# Tuning a minibinder against a DUF2835 protein

The target is a DUF2835 domain-containing protein from Gammaproteobacteria, possibly represented here by a single domain. Its binding site combines helical surfaces with a short loop, and the binder is an 86-residue miniprotein.

Target sequence: MTDFYFRLNISYQAFEQLYRTPNTVIKVREEAGRMLQIPAMRFVPFFSQLGVRGRFQLTLTDNNKFEKLVLLEQ

Starting binder: SLEEYAEIVKQVVINLLRASKNPALVALVEMFAEGKIEDEEELEERLKKLDPSQQFVFRFIWKQARKLGPKKIKKTVRKAIKKVKQ

Structure prediction before any mutation:
């Protein structure tokens, strides 16, 4: 299990627009410098009137498969 | 996978119910669990009572429900409701 930490600040309109494009992936640089590609649907539970924003913890298995995504703070 | 879709649905329902006490949202979640929303026209009419972000996420899980089937949806949503009450 490996944990990655990153911040997002995606506006309401920007997140809505992401779903107009097929196979939408969010690219983000995590805090240790690595680039992550995460399916945008993983962030749908965190979508609000403020968009998708805050500091997130992504946990991957040893096979780089999705395990969990947690919003830590805004 | 079916398990991935179920987990996203569960988390969306948890977050919706924790963020709002809107009776229209609560009623819609209950109808969704029981498979009582007949079609997209009825869904859209009921969504009008919610704010735009709630409408977006509910449409998302409505579309995923097709992949899960009615028994899995009921179980998943009931787990989310139970989690919110803890």
């Amino acid at each position: 299990m490996t944990d990655f930490y990153f911040r997002l600040n995606i506006s309401y309109q920007a997140f809505e627009q992401l779903y107009r494009t097929p196979n939408t992936v969010i690219k983000v640089r995590e805090e240790a410098g690595r680039m992550l590609q995460i399916p945008a649907m993983r962030f749908v539970p965190f979508f609000s009137q403020l968009g998708v924003r805050g500091r997130f913890q992504l946990t991957l298995t040893d096979n780089n498969k999705f395990e969990k995504l947690v919003l830590l703070e805004q | 996978s079916l398990e991935e879709y179920a987990e996203i649905v569960k988390q969306v329902v948890i977050n919706l119910l924790r963020a709002s006490k809107n009776p229209a949202l609560v009623a819609l979640v209950e109808m969704f669990a029981e498979g009582k929303i007949e079609d997209e026209e009825e869904l859209e009419e009921r969504l009008k009572k919610l704010d735009p972000s709630q409408q977006f996420v509910f449409r998302f899980i409505w579309k995923q429900a097709r992949k899960l089937g009615p028994k899995k949806i009921k179980k998943t949503v009931r787990k989310a409701i139970k989690k919110v009450k803890q």

On the target, Tyr12, Phe15, Glu16 and Tyr19 form one helical patch, and Met41, Arg42, Val44, Pro45 and Phe46 form another. Phe47, Ser48 and Gln49 follow in the loop. The binder meets this site mainly through helices 1 and 4.

All structures and binding outcomes here come from computation, not from measurement. Each variant is made from, and compared with, the parent sequence, meaning the best design so far. Mutations are always in the binder.

## 1. Tyrosine 5 to isoleucine and serine 53 to aspartate

Tyr5 in helix 1 rests against target Met41. Ser53 in helix 4 nestles among target Tyr12, Phe47, Ser48 and Gln49, its backbone hydrogen-bonding to Tyr12. Predicted binding is weaker, and no reliable bound structure emerges. Burying a charge at position 53 may be costly, though losing the tyrosine ring could also matter.

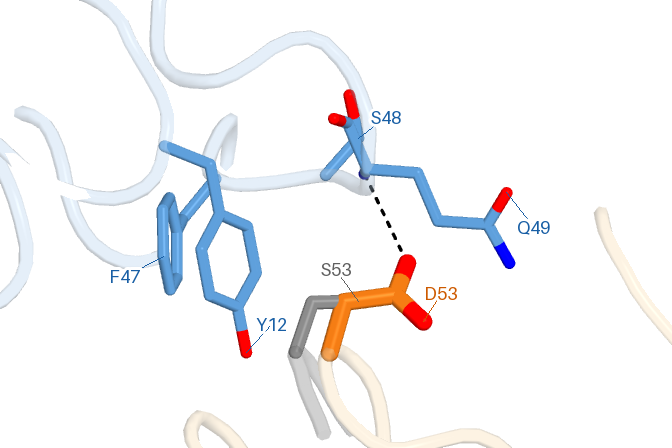
Serine 53 to aspartate, with the old side chain gray, the new one orange, and target Tyr12, Phe47, Ser48 and Gln49 blue. The close-ups each come from a single predicted structure, whose polar contacts are dashed; the discussion ignores those that don't recur across predictions.

## 2. Isoleucine 8 to valine and phenylalanine 56 to lysine

Ile8 in helix 1 touches target Met41 and Pro45, while Phe56 in helix 4 lies against target Phe15, Glu16, Tyr19 and Phe47. The pair is computed to be strongly unfavorable, and the binder's placement is uncertain. Lysine probably suits this aromatic pocket poorly, but its effect cannot be separated from valine's.

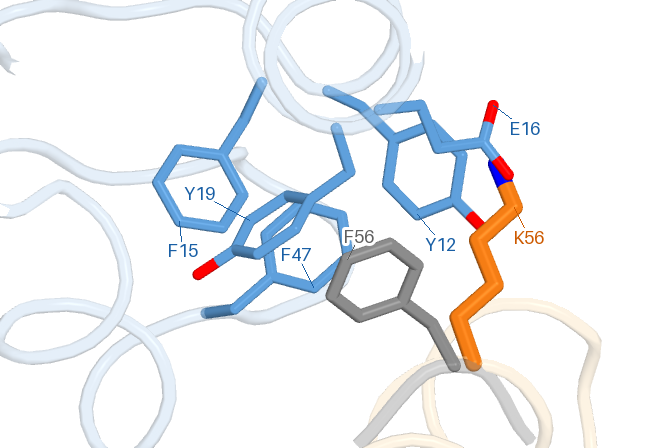
Phenylalanine 56 to lysine, overlaid on the parent's pose, near target Phe15, Glu16, Tyr19 and Phe47.

## 3. Aspartate 51 to leucine and serine 53 to alanine

Asp51, in a binder loop, touches and hydrogen-bonds to target Gln49. Ser53 sits between target Tyr12 and the target loop. Predicted binding is much stronger, and this variant becomes the parent sequence.

Leu51 lies against Gln49 without the hydrogen bond. Ala53 keeps serine's contacts and adds a backbone hydrogen bond to Gln49. Removing a carboxylate may lower the cost of shedding water here, although this variant isolates neither mutation.

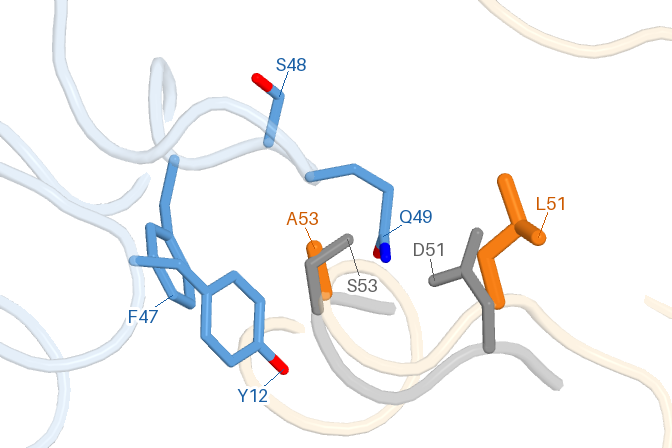
Aspartate 51 to leucine and serine 53 to alanine, with target Tyr12, Phe47, Ser48 and Gln49.

## 4. Glutamate 4 to leucine and proline 52 to aspartate

Glu4 in helix 1 lies along target Arg42 and forms a salt bridge with it. The backbone of Pro52, at the start of helix 4, hydrogen-bonds to target Tyr12. The result is much weaker predicted binding, with no dependable model of the complex. Leucine cannot pair with arginine's charge, and replacing proline may loosen the start of the helix.

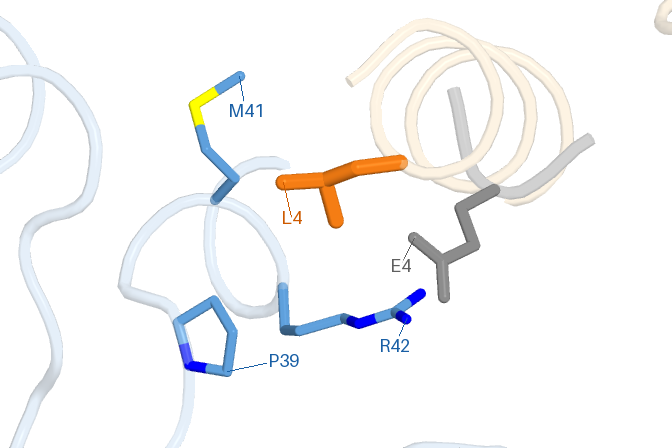
Glutamate 4 to leucine beside target Pro39, Met41 and Arg42.

## 5. Valine 12 to methionine and alanine 53 to tyrosine

The binder's Val12, in helix 1, meets target Val44 and Pro45, and Ala53 fits between target Tyr12 and the target loop. These mutations are computed to be highly unfavorable. No trustworthy contacts are available, but both side chains grow, so crowding is a plausible cause.

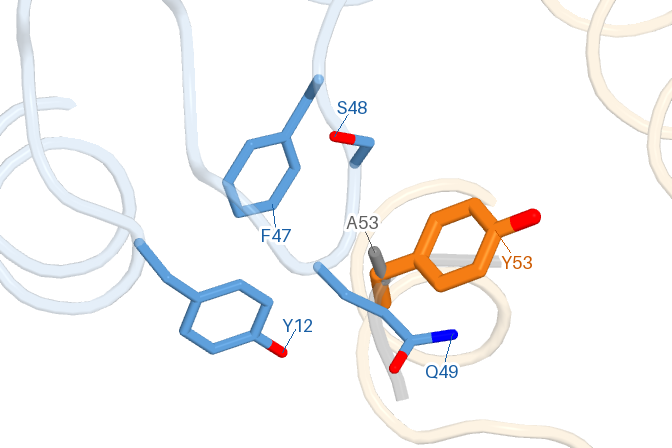
Alanine 53 to tyrosine among target Tyr12, Phe47, Ser48 and Gln49.

## 6. Valine 12 to alanine and phenylalanine 56 to lysine

Val12 contacts target Val44 and Pro45, and Phe56 occupies the target's aromatic pocket. Predicted binding is far weaker.

Ala12 reaches only Pro45. Lys56 touches target Phe47 and forms a salt bridge with Glu16 but loses Phe15 and Tyr19, while helix 1 loses packing against target Met41 and Arg42. The new charge pair probably cannot repay the missing ring, a reading consistent with variant 2.

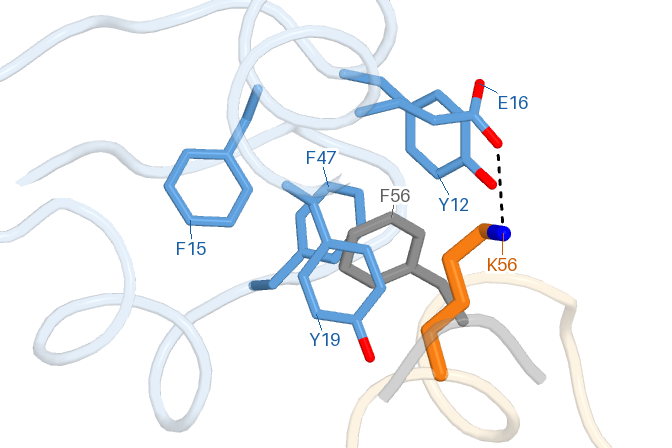
Phenylalanine 56 to lysine with target Phe15, Glu16, Tyr19 and Phe47.

## 7. Phenylalanine 56 to isoleucine and phenylalanine 60 to histidine

Phe56 fills the aromatic pocket, and Phe60, one helical turn along, covers target Tyr19, Met41 and Val44. Replacing both is computed to be very unfavorable.

Ile56 loses target Phe15, and His60 hydrogen-bonds to Tyr19 but loses Met41. Helix 1 also gives up some packing against target Arg42, Val44 and Pro45. Large nonpolar rings seem to seat the binder better than these smaller or more polar groups.

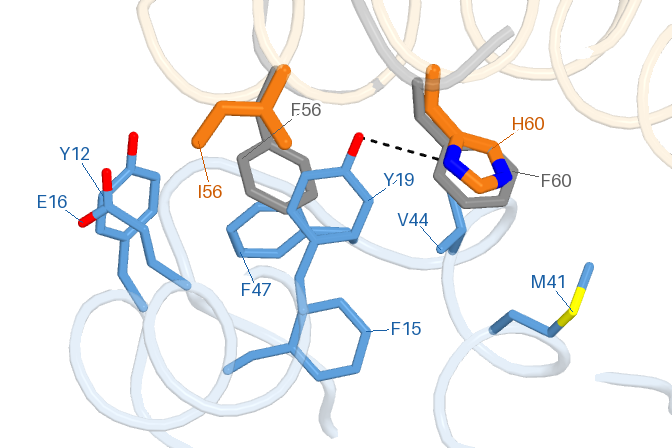
Phenylalanine 56 to isoleucine and phenylalanine 60 to histidine, with target Phe15, Tyr19, Met41, Val44 and Phe47.

## 8. Isoleucine 8 to methionine and asparagine 15 to tryptophan

Ile8 leans on target Met41 and Pro45, and Asn15, further along helix 1, hydrogen-bonds to the Pro45 backbone. Predicted binding weakens sharply, leaving no clear bound arrangement. Bulky tryptophan may be unable to reproduce asparagine's hydrogen bond, and flexible methionine may add to the cost.

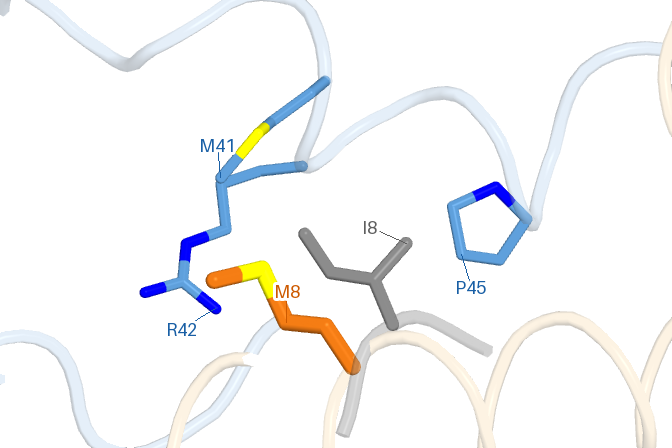
Isoleucine 8 to methionine, overlaid on the parent's pose, near target Met41, Arg42 and Pro45.

## 9. Glutamine 54 to histidine

Gln54 in helix 4 only grazes target Gln49. This single mutation is computed to be strongly unfavorable, and the complex cannot be modelled with confidence. So slight a contact does not explain the loss.

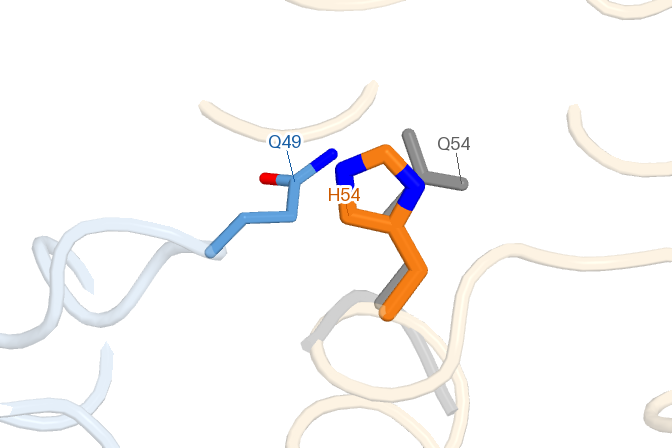
Glutamine 54 to histidine beside target Gln49.

## 10. Glutamate 4 to tyrosine and proline 52 to serine

Glu4 pairs with target Arg42, and the Pro52 backbone bonds to target Tyr12. Predicted binding is much weaker, and the binder's position is unresolved. As in variant 4, the acid and the proline disappear together, so either the lost salt bridge or a more flexible backbone could be responsible.

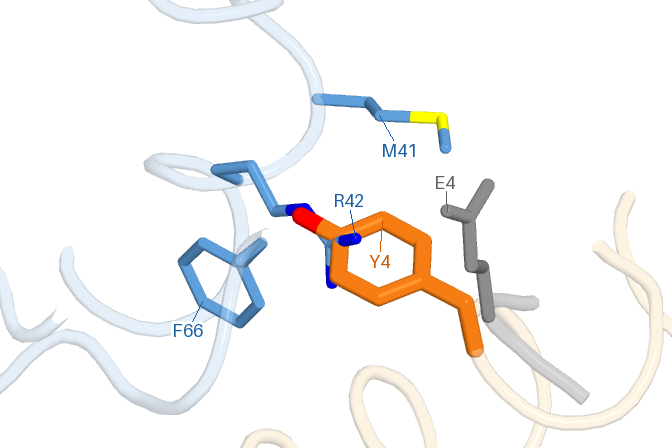
Glutamate 4 to tyrosine, overlaid on the parent's pose, near target Met41, Arg42 and Phe66.

## 11. Isoleucine 8 to methionine and phenylalanine 60 to tyrosine

Ile8 and Phe60 both touch target Met41, with Ile8 also reaching Pro45 and Phe60 reaching Tyr19 and Val44. The combination is computed to be highly unfavorable.

Met8 merely brushes its partners, and Tyr60 loses Met41. Binder Glu4, Val12 and Pro52 also lose contacts. Poorer coverage of Met41, through either mutation, may shift the wider interface.

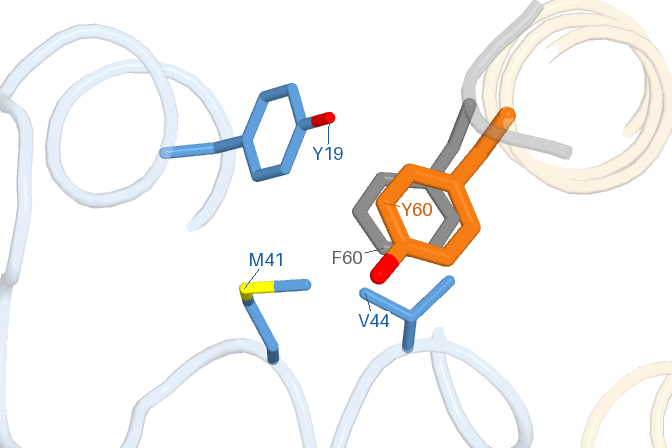
Phenylalanine 60 to tyrosine with target Tyr19, Met41 and Val44.

## 12. Phenylalanine 56 to valine

Phe56 spans target Phe15, Glu16, Tyr19 and Phe47. With valine, predicted binding is weaker. Val56 retains Tyr19 and Phe47 but falls short of Phe15 and Glu16. Because nothing else is mutated, this is the cleanest evidence that the pocket probably needs the ring's reach.

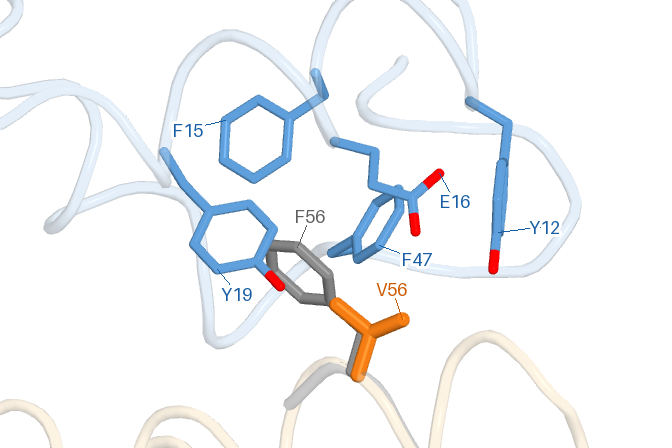
Phenylalanine 56 to valine among target Phe15, Glu16, Tyr19 and Phe47.

## 13. Valine 12 to alanine

Val12 sits against target Val44 and Pro45. The mutation is computed to be favorable and joins the parent sequence.

Ala12 keeps only Pro45, but binder Phe56 now reaches Val44. Glu4 loses its packing against target Arg42. A smaller side chain may let helix 4 settle closer, and alanine also favors helices more than valine does. The loss in variant 6 therefore probably comes from Lys56: a helpful mutation can hide behind a harmful partner.

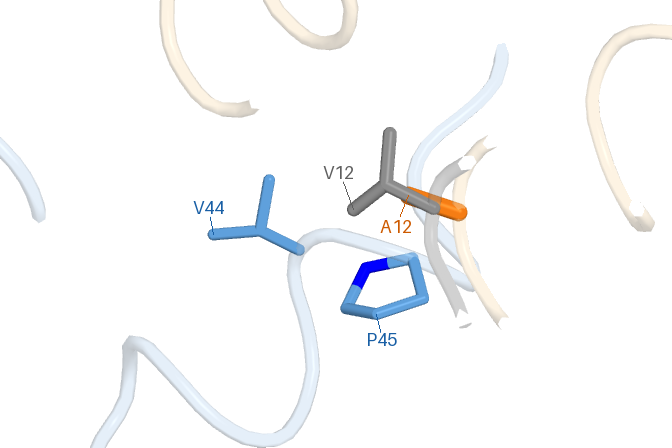
Valine 12 to alanine beside target Val44 and Pro45.

## 14. Glutamate 38 to proline and arginine 66 to lysine

Neither Glu38, in a loop, nor Arg66, in helix 4, makes lasting contact with the target. Predicted binding is stronger, and both mutations are carried forward. The new residues also lack steady contacts, so the interface offers no explanation. Proline might stiffen the loop, but that is conjecture.

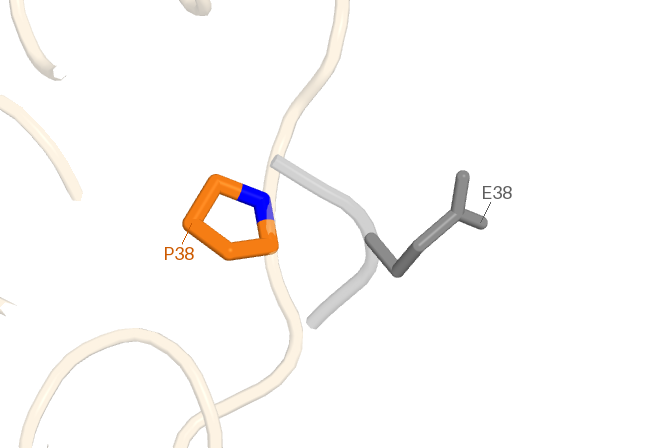
Glutamate 38 to proline, with no target residue near enough to draw.

## 15. Glutamine 11 to arginine and proline 52 to valine

Gln11 in helix 1 rests on target Pro45, while Pro52 now only skims target Tyr12 and Gln49. Together the mutations are computed to be unfavorable. Arg11 keeps Pro45 and Val52 packs against Tyr12, so the contacts do not account for the result. Added charge or lost rigidity may contribute.

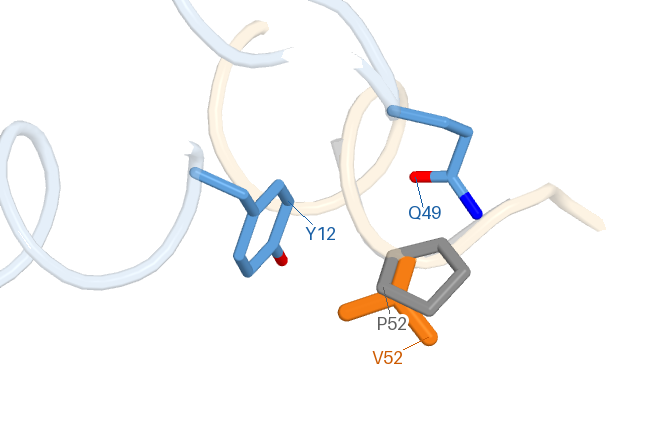
Proline 52 to valine near target Tyr12 and Gln49.

## 16. Alanine 53 to serine

Ala53 touches target Tyr12, Phe47, Ser48 and Gln49, with a backbone hydrogen bond to Gln49. Predicted binding is essentially unchanged, so the parent sequence keeps alanine.

Ser53 preserves those contacts and adds hydrogen bonds to Gln49, and the binder's Pro52 regains its bond to Tyr12. These bonds may only offset those given up with water. The tie suggests that the mutation at position 51 supplies most of the gain in variant 3, although the surrounding sequence differs.

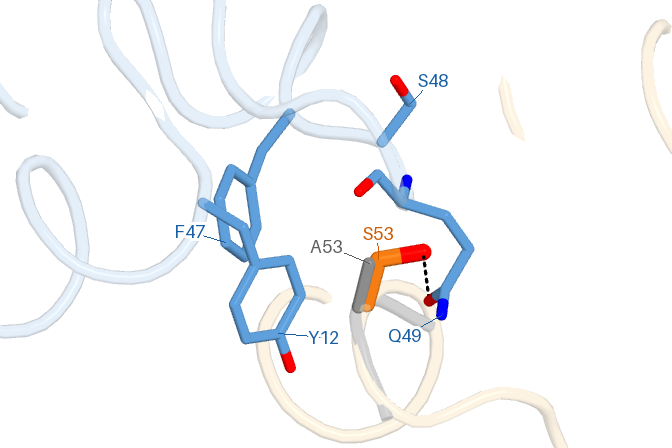
Alanine 53 to serine with target Tyr12, Phe47, Ser48 and Gln49.

## 17. Isoleucine 8 to glutamate and alanine 53 to phenylalanine

Ile8 now contacts target Met41, Arg42 and Pro45, and Ala53 is tucked against the target loop. This variant has far weaker predicted binding.

Glu8 trades its packing for a salt bridge with Arg42. Phe53 gains a backbone bond to target Tyr12 but loses the one to Gln49, along with its Phe47 contact. Binder Gln11 picks up target Phe46, while Leu51 and Val57 lose target Gln49 and Val44, respectively. The large ring may wedge the surfaces apart, and the salt bridge may be a poor substitute for nonpolar packing.

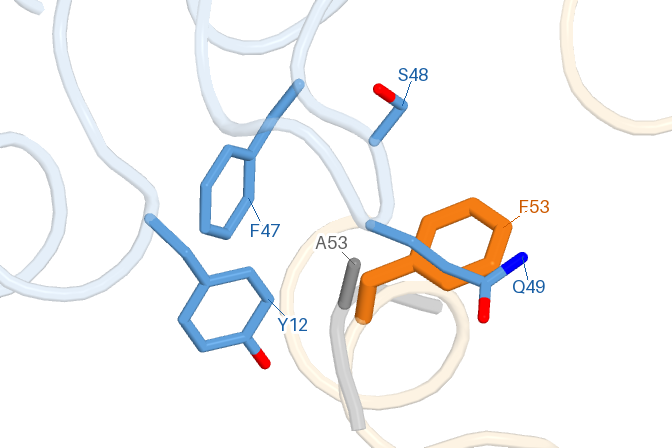
Alanine 53 to phenylalanine among target Tyr12, Phe47, Ser48 and Gln49.

## The resulting design

The best design is variant 14, which carries aspartate 51 to leucine, serine 53 to alanine, valine 12 to alanine, glutamate 38 to proline and arginine 66 to lysine. Its predicted binding is much stronger than that of the starting binder, and its interface is modelled with confidence.

Final sequence: SLEEYAEIVKQAVINLLRASKNPALVALVEMFAEGKIPDEEELEERLKKLLPAQQFVFRFIWKQAKKLGPKKIKKTVRKAIKKVKQ

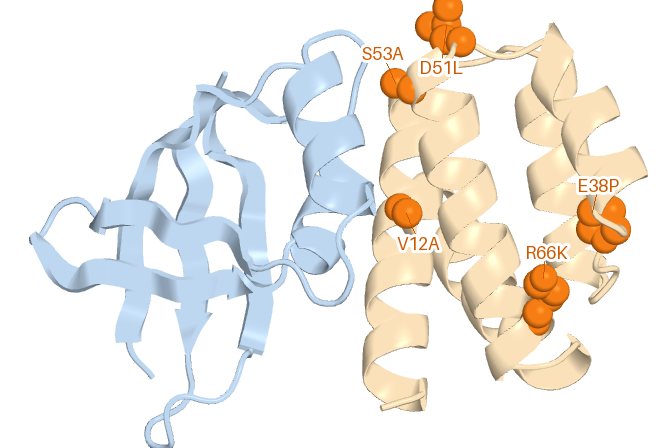
The whole final complex, with the target pale blue, the binder pale orange and side chains that differ from the start as orange spheres.

## What this target wants from a binder

The predictions favor a nonpolar center on helix 4, with Phe56 in the target's aromatic pocket, Val57 against Val44 and Phe47, and Phe60 over Met41 and Val44. Binder position 53 does best with a small side chain, either alanine or serine, and leucine appears preferable to aspartate at 51. Glutamine is favored over histidine at 54, and Pro38 and Lys66 help as a pair, both for reasons the contacts leave open.

On helix 1, the favored design has Ile8 across target Met41 and Pro45, a small Ala12 beside Pro45, Asn15 bonding to the target backbone and acidic Glu4 paired with Arg42. Support for binder Glu4, Tyr5, Ile8, Gln11, Asn15, Pro52 and Phe60 comes only from paired mutations, and Val57 is untested.

The predictions argue against bulk or charge at position 53, against giving up the ring at 56, and against exchanging nonpolar packing for a new salt bridge or hydrogen bond.